Researcher: The target is a LytTR family transcriptional regulator from Chitinophagaceae, possibly just one domain, and the binder is a nanobody.

Target: MMTTLMNEKDTKKRTRILVKKGVEYILLKLEDVVFFYTEEKLVFAIDKMKQKYVVDKNLSMLEAGLDNTVFFRANRKYIVNINFVKGYKPYQKVKLIVDMTLPDLNHSIIVSQETAPYFRKWIAEM

Starting nanobody: QVQLVESGGGLVQAGGSLRLSCAASGSNFRLRNNGWYRQAPGKQRELVAAITSLGNIVYADSVKGRFTLSRDNAKNTVYLQMNSLKPEDTAVYYCNVGGNGGYWGQGTQVTVSS

In silico complex, binder last:
């Protein structure tokens, strides 16, 4: 206990995030979030049922509080959940485009040349 | 495998300053965000300040303007300069890499007396 600071209180991590849909506040399971993204100065979460929710935090604040072994900041616009990533392929030679497990999301998630090596390692070390 | 060692905590009077250091050893290139969290007795651990994977720095509202996060890449060390300390800042401060599911240091106690 005295030397194992991460045991009791530090193993309890958040499993839900407070989000908004219309006027309702909903506790959304993080495991069900496919990705977070920003559009028109708002931040959204898309869940596994393709429902869209407003998140009252910017992506940088989200990234800092999320489990980054599960959620990866792909670029300025997207944080993706590893459990919904099907794979990736080259895009414009030096970039990557992420292939998601869910069909018809209508989002293109591009990883820059600079971020690509980190994304590859993140995927490989799940 | 990342090991994080915090230092610089201690006892200080309200209004005083402390500088925390977090030295990282080992390698984990896939987890690039690095920051400080704190936990007061009976409270949940909360974000204080972090450098995100894209290089942005975020601060909790309660510390903005008083705390400054910086990084020395050559020493693989992150610093938290804490100025104008208040009794409410009393907590164990933890260094972190990789957010809520990442790597944590052992923590360093900061106590601000009135």
């Amino acid at each position: 206990m005295m030397t194992t600071l991460m045991n009791e209180k530090d193993t309890k991590k958040r499993t839900r995030i407070l989000v908004k849909k219309g006027v309702e506040y909903i506790l959304l399971k993080l495991e069900d979030v496919v990705f977070f993204y920003t559009e028109e100065k708002l931040v959204f979460a898309i869940d596994k049922m393709k429902q869209k929710y407003v998140v009252d935090k910017n992506l940088s604040m989200l990234e800092a509080g999320l489990d980054n072994t599960v959620f990866f900041r792909a670029n300025r616009k997207y944080i993706v959940n590893i459990n919904f990533v099907k794979g990736y392929k080259p895009y414009q030679k030096v970039k990557l485009i992420v292939d998601m497990t869910l069909p018809d999301l209508n989002h293109s998630i591009i990883v820059s040349q600079e971020t690509a090596p980190y994304f590859r390692k993140w995927i490989a070390e799940m | 495998q990342v090991q994080l060692v915090e230092s610089g905590g201690g006892l200080v009077q309200a209004g005083g300053s402390l500088r925390l250091s977090c030295a990282a050893s080992g390698s984990n290139f896939r987890l690039r965000n690095n920051g400080w969290y704190r936990q007061a007795p009976g409270k949940q651990r909360e974000l204080v300040a972090a450098i995100t994977s894209l290089g942005n720095i975020v601060y909790a509202d309660s510390v903005k303007g008083r705390f400054t996060l910086s990084r020395d890449n050559a020493k693989n060390t992150v610093y938290l300069q804490m100025n104008s300390l208040k009794p409410e800042d009393t907590a164990v401060y933890y260094c972190n890499v990789g957010g809520n599911g990442g790597y944590w240091g052992q923590g360093t106690q900061v106590t601000v007396s009135s």

Where is the site?

Modeller: It spans the target's helix around E63 and A64, the following loop with N68, a strand carrying R73, and a helical face with Y118, K121 and E125. Nanobody numbering is sequential along the chain. Structures and outcomes are computed rather than measured, with every effect resting on a prediction model's assessment of the interface. Each step is compared with the template, the best design so far.

Researcher: Take F to M at position 29 with Y to M at position 59. In CDR1, F29 grazes the target's Y118 and K121; in CDR2, Y59 grazes its M61.

Modeller: The pair ranks far lower, with no reliable pose. Such light contacts hardly explain that. Either ring might support the nanobody's own structure, but the mutations cannot be separated.

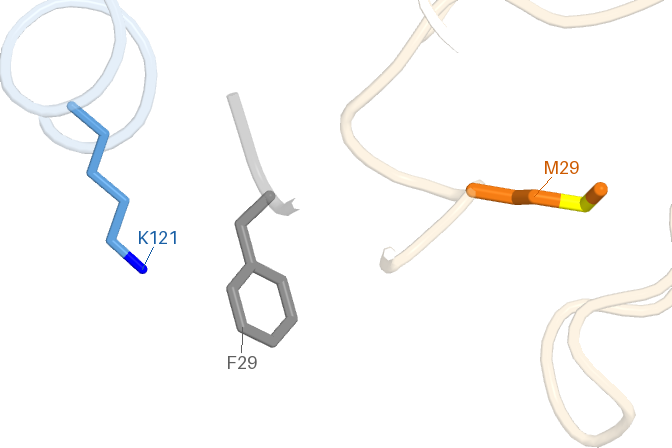
F to M at position 29 near the target's K121, with the old side chain gray, the new one orange and target residues blue. Throughout, dashed lines are the polar contacts of just the one model drawn; some don't hold up in repeat predictions, and the text doesn't count them.

Researcher: What about R to Y at position 30? This CDR1 arginine lies against the target's K121 and W122 and forms a salt bridge with E125.

Modeller: That is a poorer predicted binder. The pose shifts, and tyrosine only brushes K121. The cost may come from giving up arginine's contacts without replacing them.

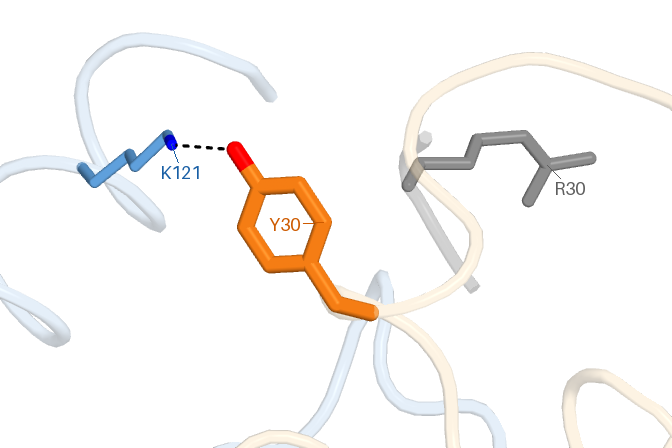
R to Y at position 30, with the target's K121.

Researcher: And R to F at position 30, with G to D at position 99? Besides R30's helix contacts, this involves CDR3's G99, which lightly touches the target's A64, L66 and N68.

Modeller: Together they are predicted to weaken binding greatly, and no dependable pose emerges. Aspartate could crowd a spot suited to glycine, but this step cannot assign the blame.

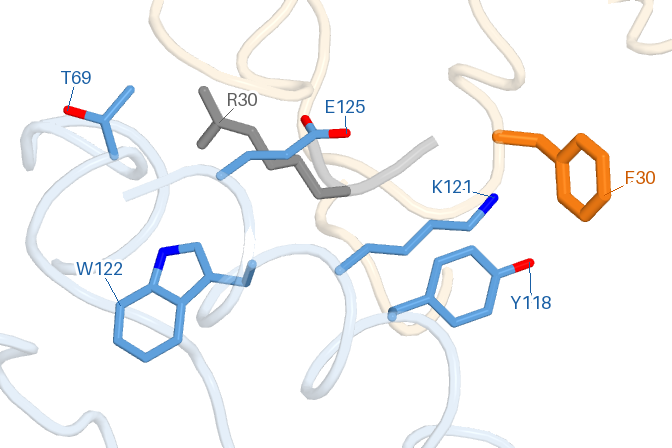
R to F at position 30, with the target's T69, Y118, K121, W122 and E125.

Researcher: N to D at position 33? The CDR1 asparagine hydrogen bonds to the target's N68.

Modeller: It ranks much lower, and the placement becomes uncertain. Aspartate keeps the shape but loses the amide's hydrogen bond donor and adds negative charge, probably unwelcome near the target's E63.

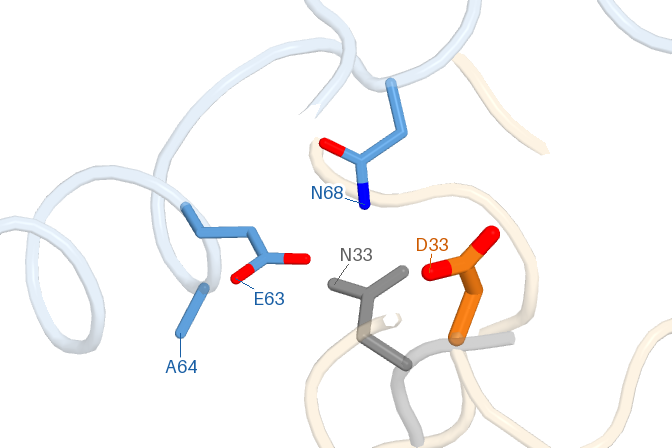
N to D at position 33, with the target's E63, A64 and N68.

Researcher: R to M at position 32? In CDR1, R32 rests against the target's Y118.

Modeller: The variant is predicted to bind more weakly. Methionine finds no lasting contact, and neighbouring R30 loses its packing on K121 and W122. Arginine's reach and flat, charged tip may suit the tyrosine ring better.

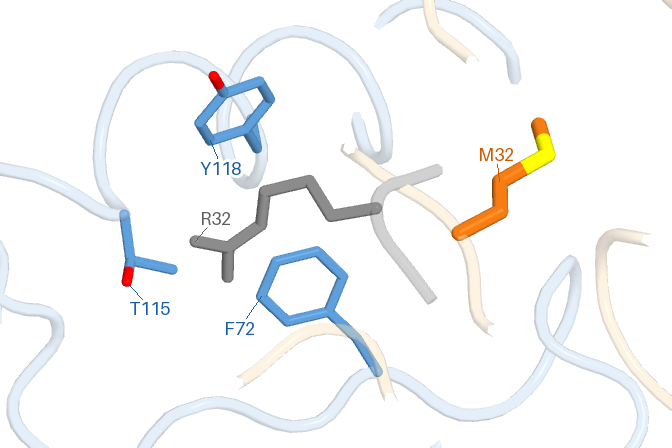
R to M at position 32, with the target's F72, T115 and Y118.

Researcher: L to T at position 31? This CDR1 leucine packs against the target's N68 and T69.

Modeller: It is a far poorer predicted binder, without a trustworthy pose. Threonine is shorter, more polar and branched near the backbone, so it may not fill leucine's place against that loop.

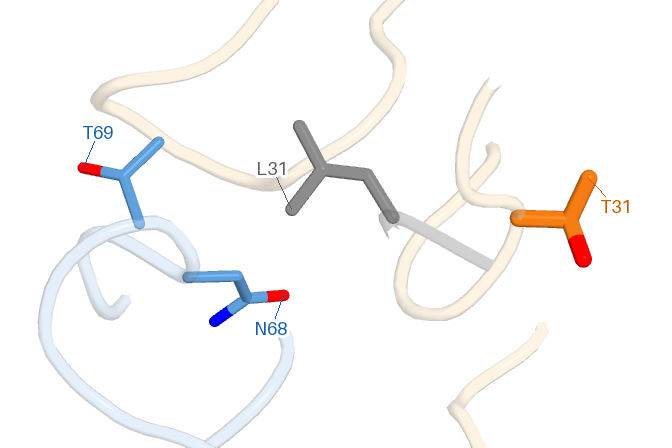
L to T at position 31, with the target's N68 and T69.

Researcher: G to T at position 98? The backbone of this CDR3 glycine hydrogen bonds to the backbone of the target's N68.

Modeller: This ranks lower. The bond disappears, and threonine makes no stable contact instead. A side chain probably obstructs the close approach the two backbones need.

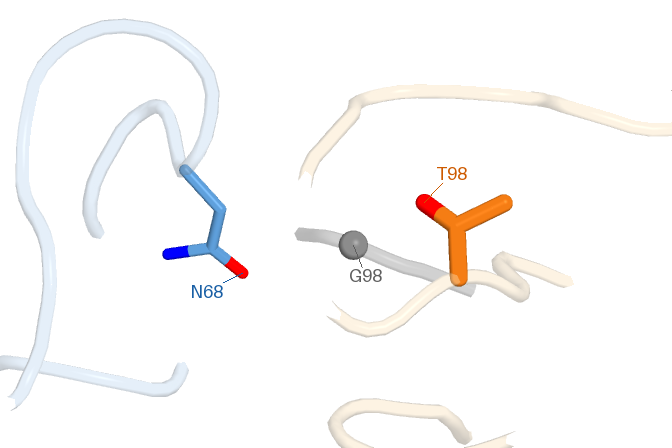
G to T at position 98, with the target's N68.

Researcher: Consider L to I at position 31 with L to R at position 54. L31 meets the target's N68 and T69, while CDR2's L54 lies on its R73, N75 and R76.

Modeller: The combination is predicted to weaken binding. In a shifted pose, I31 packs on K121 and E125 and hydrogen bonds to N68 through its backbone. R54 gains a salt bridge with E63 and touches T115, but presses against the like-charged R73. Repulsion or the altered fit at 31 could be responsible.

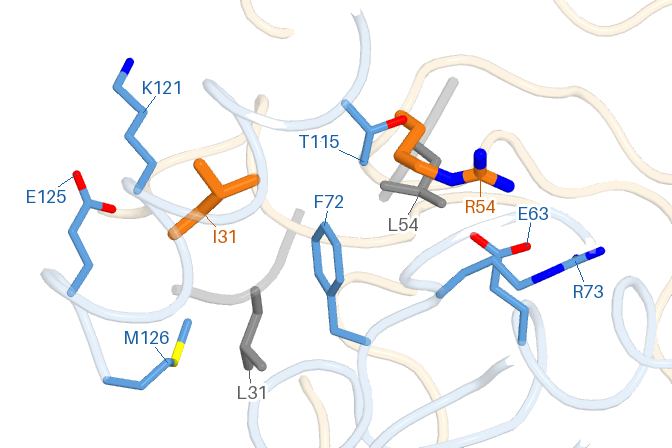
L to R at position 54 and L to I at position 31, with the target's E63, F72, R73, T115, K121, E125 and M126.

Researcher: F to I at position 29 with N to R at position 100? F29 skims the target's Y118 and K121. CDR3's N100 packs on its K13 and shares a backbone hydrogen bond with L66.

Modeller: They rank far lower, leaving no convincing pose. Arginine would bring positive charge toward K13, and isoleucine might reshape CDR1, but neither effect is isolated.

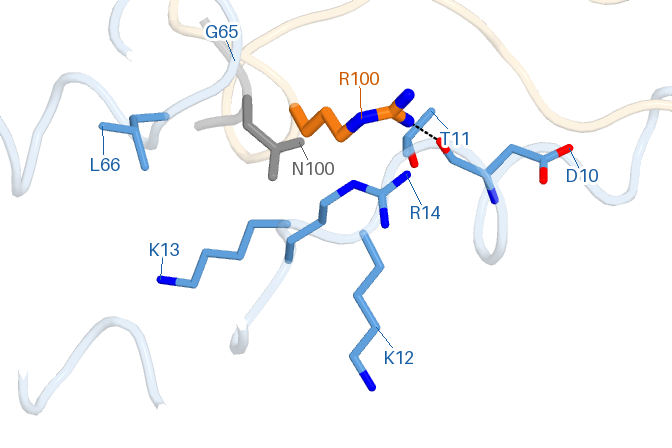
N to R at position 100, with the target's D10, T11, K12, K13, R14, G65 and L66.

Researcher: N to Y at position 100, changing that same neighbour of the target's K13 and L66?

Modeller: This is a better predicted binder and becomes the template. Tyrosine keeps both the K13 packing and the backbone bond to L66. With the partners unchanged, the contacts don't explain the gain, though an uncharged ring may offer lysine a broader surface.

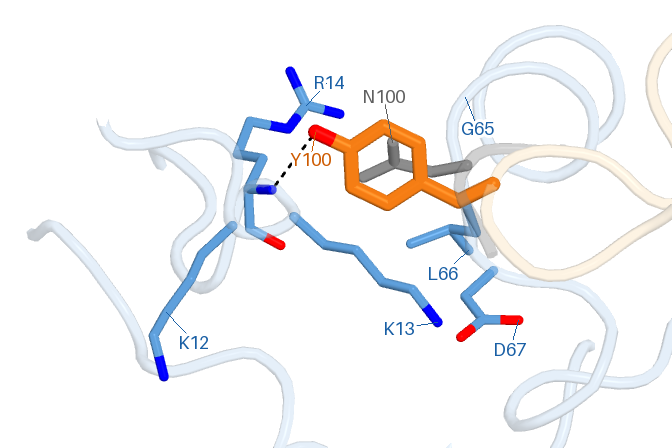
N to Y at position 100, with the target's K12, K13, R14, G65, L66 and D67.

Researcher: R to F at position 30 by itself? In this template, R30 touches the target's K121 and forms the salt bridge with E125.

Modeller: It is predicted to strengthen binding, so F30 joins Y100 in the template. The ring packs on Y118 and K121, apparently making up for the salt bridge. That casts suspicion on D99 in the earlier pair, although the template has changed since. The different template, or tyrosine's hydroxyl, might also explain why Y30 fares differently.

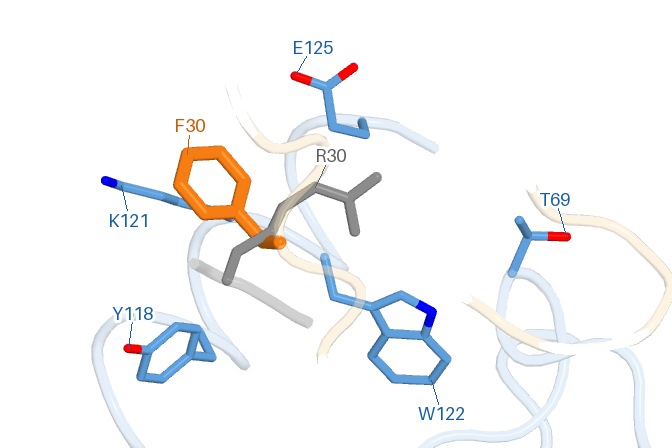
R to F at position 30, with the target's T69, Y118, K121, W122 and E125.

Researcher: R to G at position 32, where arginine still leans on the target's Y118?

Modeller: Glycine ranks lower. It holds no consistent contact, and the nanobody's L31 and L47 lose the target's T69 and M61, respectively. As with methionine, losing arginine's hold on Y118 seems to loosen nearby packing.

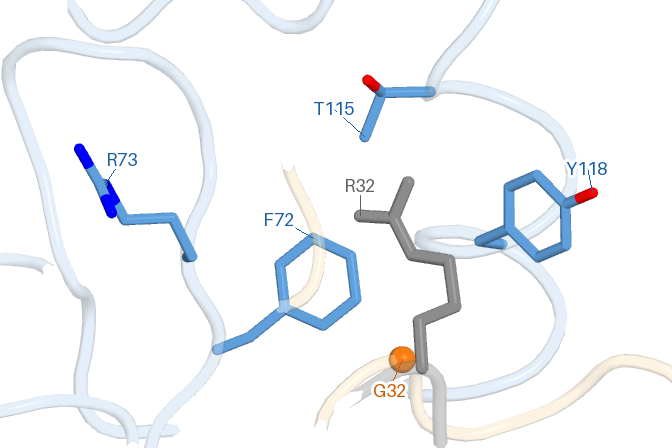
R to G at position 32, with the target's F72, R73, T115 and Y118.

Researcher: R to Y at position 32 with G to R at position 101? R32 contacts the target's Y118, and CDR3's G101 just reaches its D67 and T69.

Modeller: This variant is predicted to bind much more weakly and has no reliable placement. Losing R32 fits the earlier pattern, but a bulky residue at 101 could also disturb CDR3.

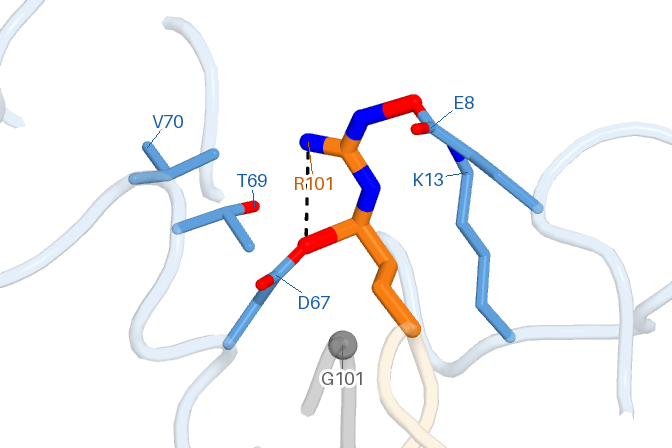
G to R at position 101, with the target's E8, K13, D67, T69 and V70.

Researcher: Y to I at position 59? The tyrosine makes only glancing contact with the target's M61.

Modeller: It ranks far lower. Isoleucine has no steady partner, the pose moves, and F30 comes away from Y118 and K121. So slight an original contact cannot explain this; Y59 may support the nanobody's binding surface from within.

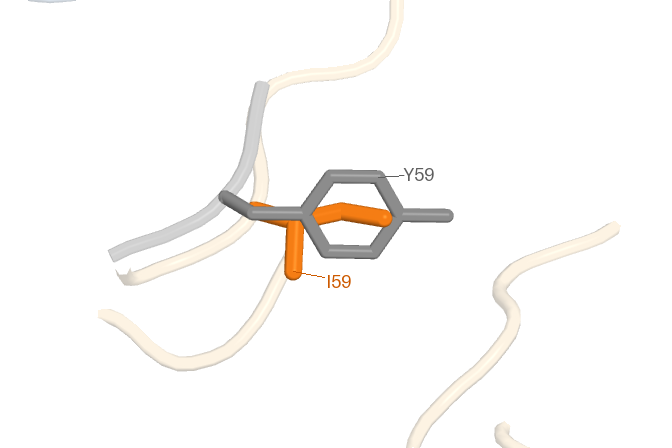
Y to I at position 59, with no target residue close enough to draw.

Researcher: Y to Q at position 103? This CDR3 tyrosine has no persistent target contact.

Modeller: The result is a much poorer predicted binder. Glutamine has no steady contact either, yet the pose shifts, with F30 leaving K121 and L31 leaving N68 and T69. The effect looks indirect, perhaps through the shape of CDR3.

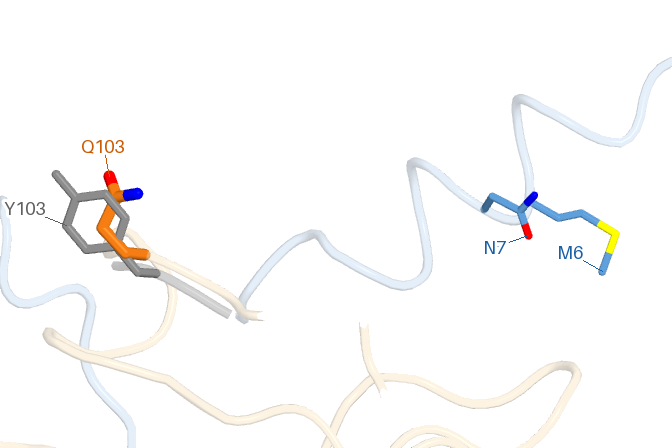
Y to Q at position 103, with the target's M6 and N7.

Researcher: F to L at position 29 with L to Y at position 31? F29 currently has no steady partner, while L31 sits against the target's N68 and T69.

Modeller: The pair ranks lower. L29 stays unengaged, and in a shifted pose Y31 packs on Y118 and K121, while F30 loses K121 and R32 loses Y118. The new ring may compete with its neighbours, though L29 could contribute.

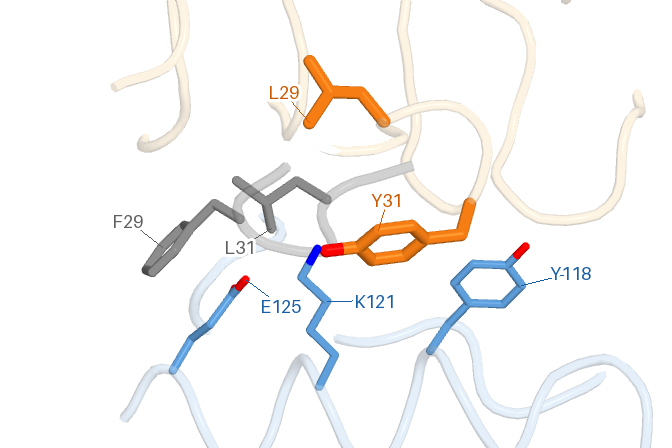
L to Y at position 31 and F to L at position 29, with the target's Y118, K121 and E125.

Researcher: T to V at position 52 with L to F at position 54? In CDR2, T52 touches the target's S60, and L54 its R73 and R76.

Modeller: This design is predicted to bind more tightly and becomes the template. V52 packs on S60, E63 and A64, and F54 on R73, N75 and R76. The nanobody's R32 gains packing on F72 and a hydrogen bond to R73's backbone. Valine's extra methyl may suit the helix, and aromatic rings often pair well with arginine, but neither mutation earns the credit alone.

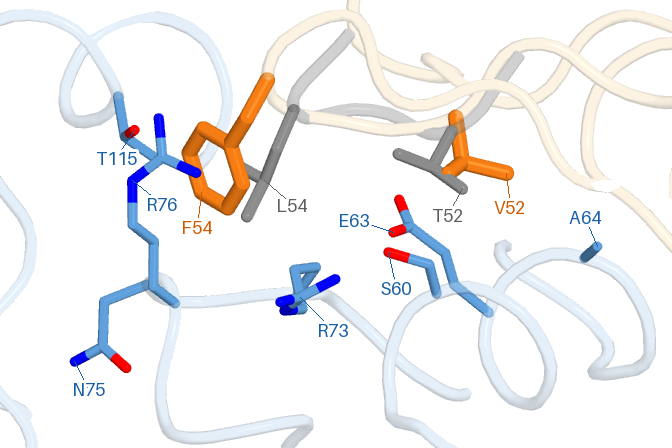
L to F at position 54 and T to V at position 52, with the target's S60, E63, A64, R73, N75, R76 and T115.

Researcher: Which design is best overall?

Modeller: That one, carrying F30, V52, F54 and Y100. It ranks far higher than the start, with a confidently predicted interface.

Final nanobody: QVQLVESGGGLVQAGGSLRLSCAASGSNFFLRNNGWYRQAPGKQRELVAAIVSFGNIVYADSVKGRFTLSRDNAKNTVYLQMNSLKPEDTAVYYCNVGGYGGYWGQGTQVTVSS

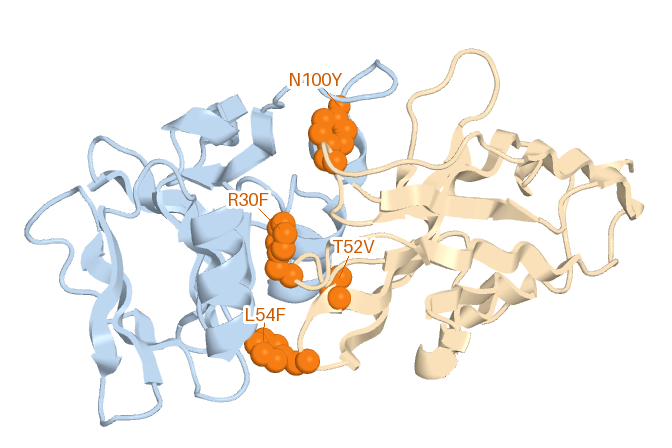
The whole final complex, with the target pale blue, the nanobody pale orange and side chains that differ from the start as orange spheres.

Researcher: What does this target want from a binder?

Modeller: The predictions favor uncharged rings beside its lysines and arginines: F30 against the Y118, K121, W122 and E125 face, Y100 near the K13 and G65 region, and F54 over R73 and R76, the last supported only together with the small, nonpolar V52. They also favor leucine at 31 against N68 and arginine at 32 against F72 and Y118.

Hydrogen bonds secure the middle of the modelled interface. The nanobody's N33 and S53 engage the target's E63, N33 and G98 engage N68, and Y100's backbone meets L66. That argues for a neutral amide at 33 and glycine at 98.

The predictions disfavor aspartate at 33, threonine at 31 or 98, and replacing R32. Charges at 54 and 99 to 101, and changes to F29, are suspect but appear only in paired mutations. Y59 and Y103 are best kept too, despite making little or no contact with the target.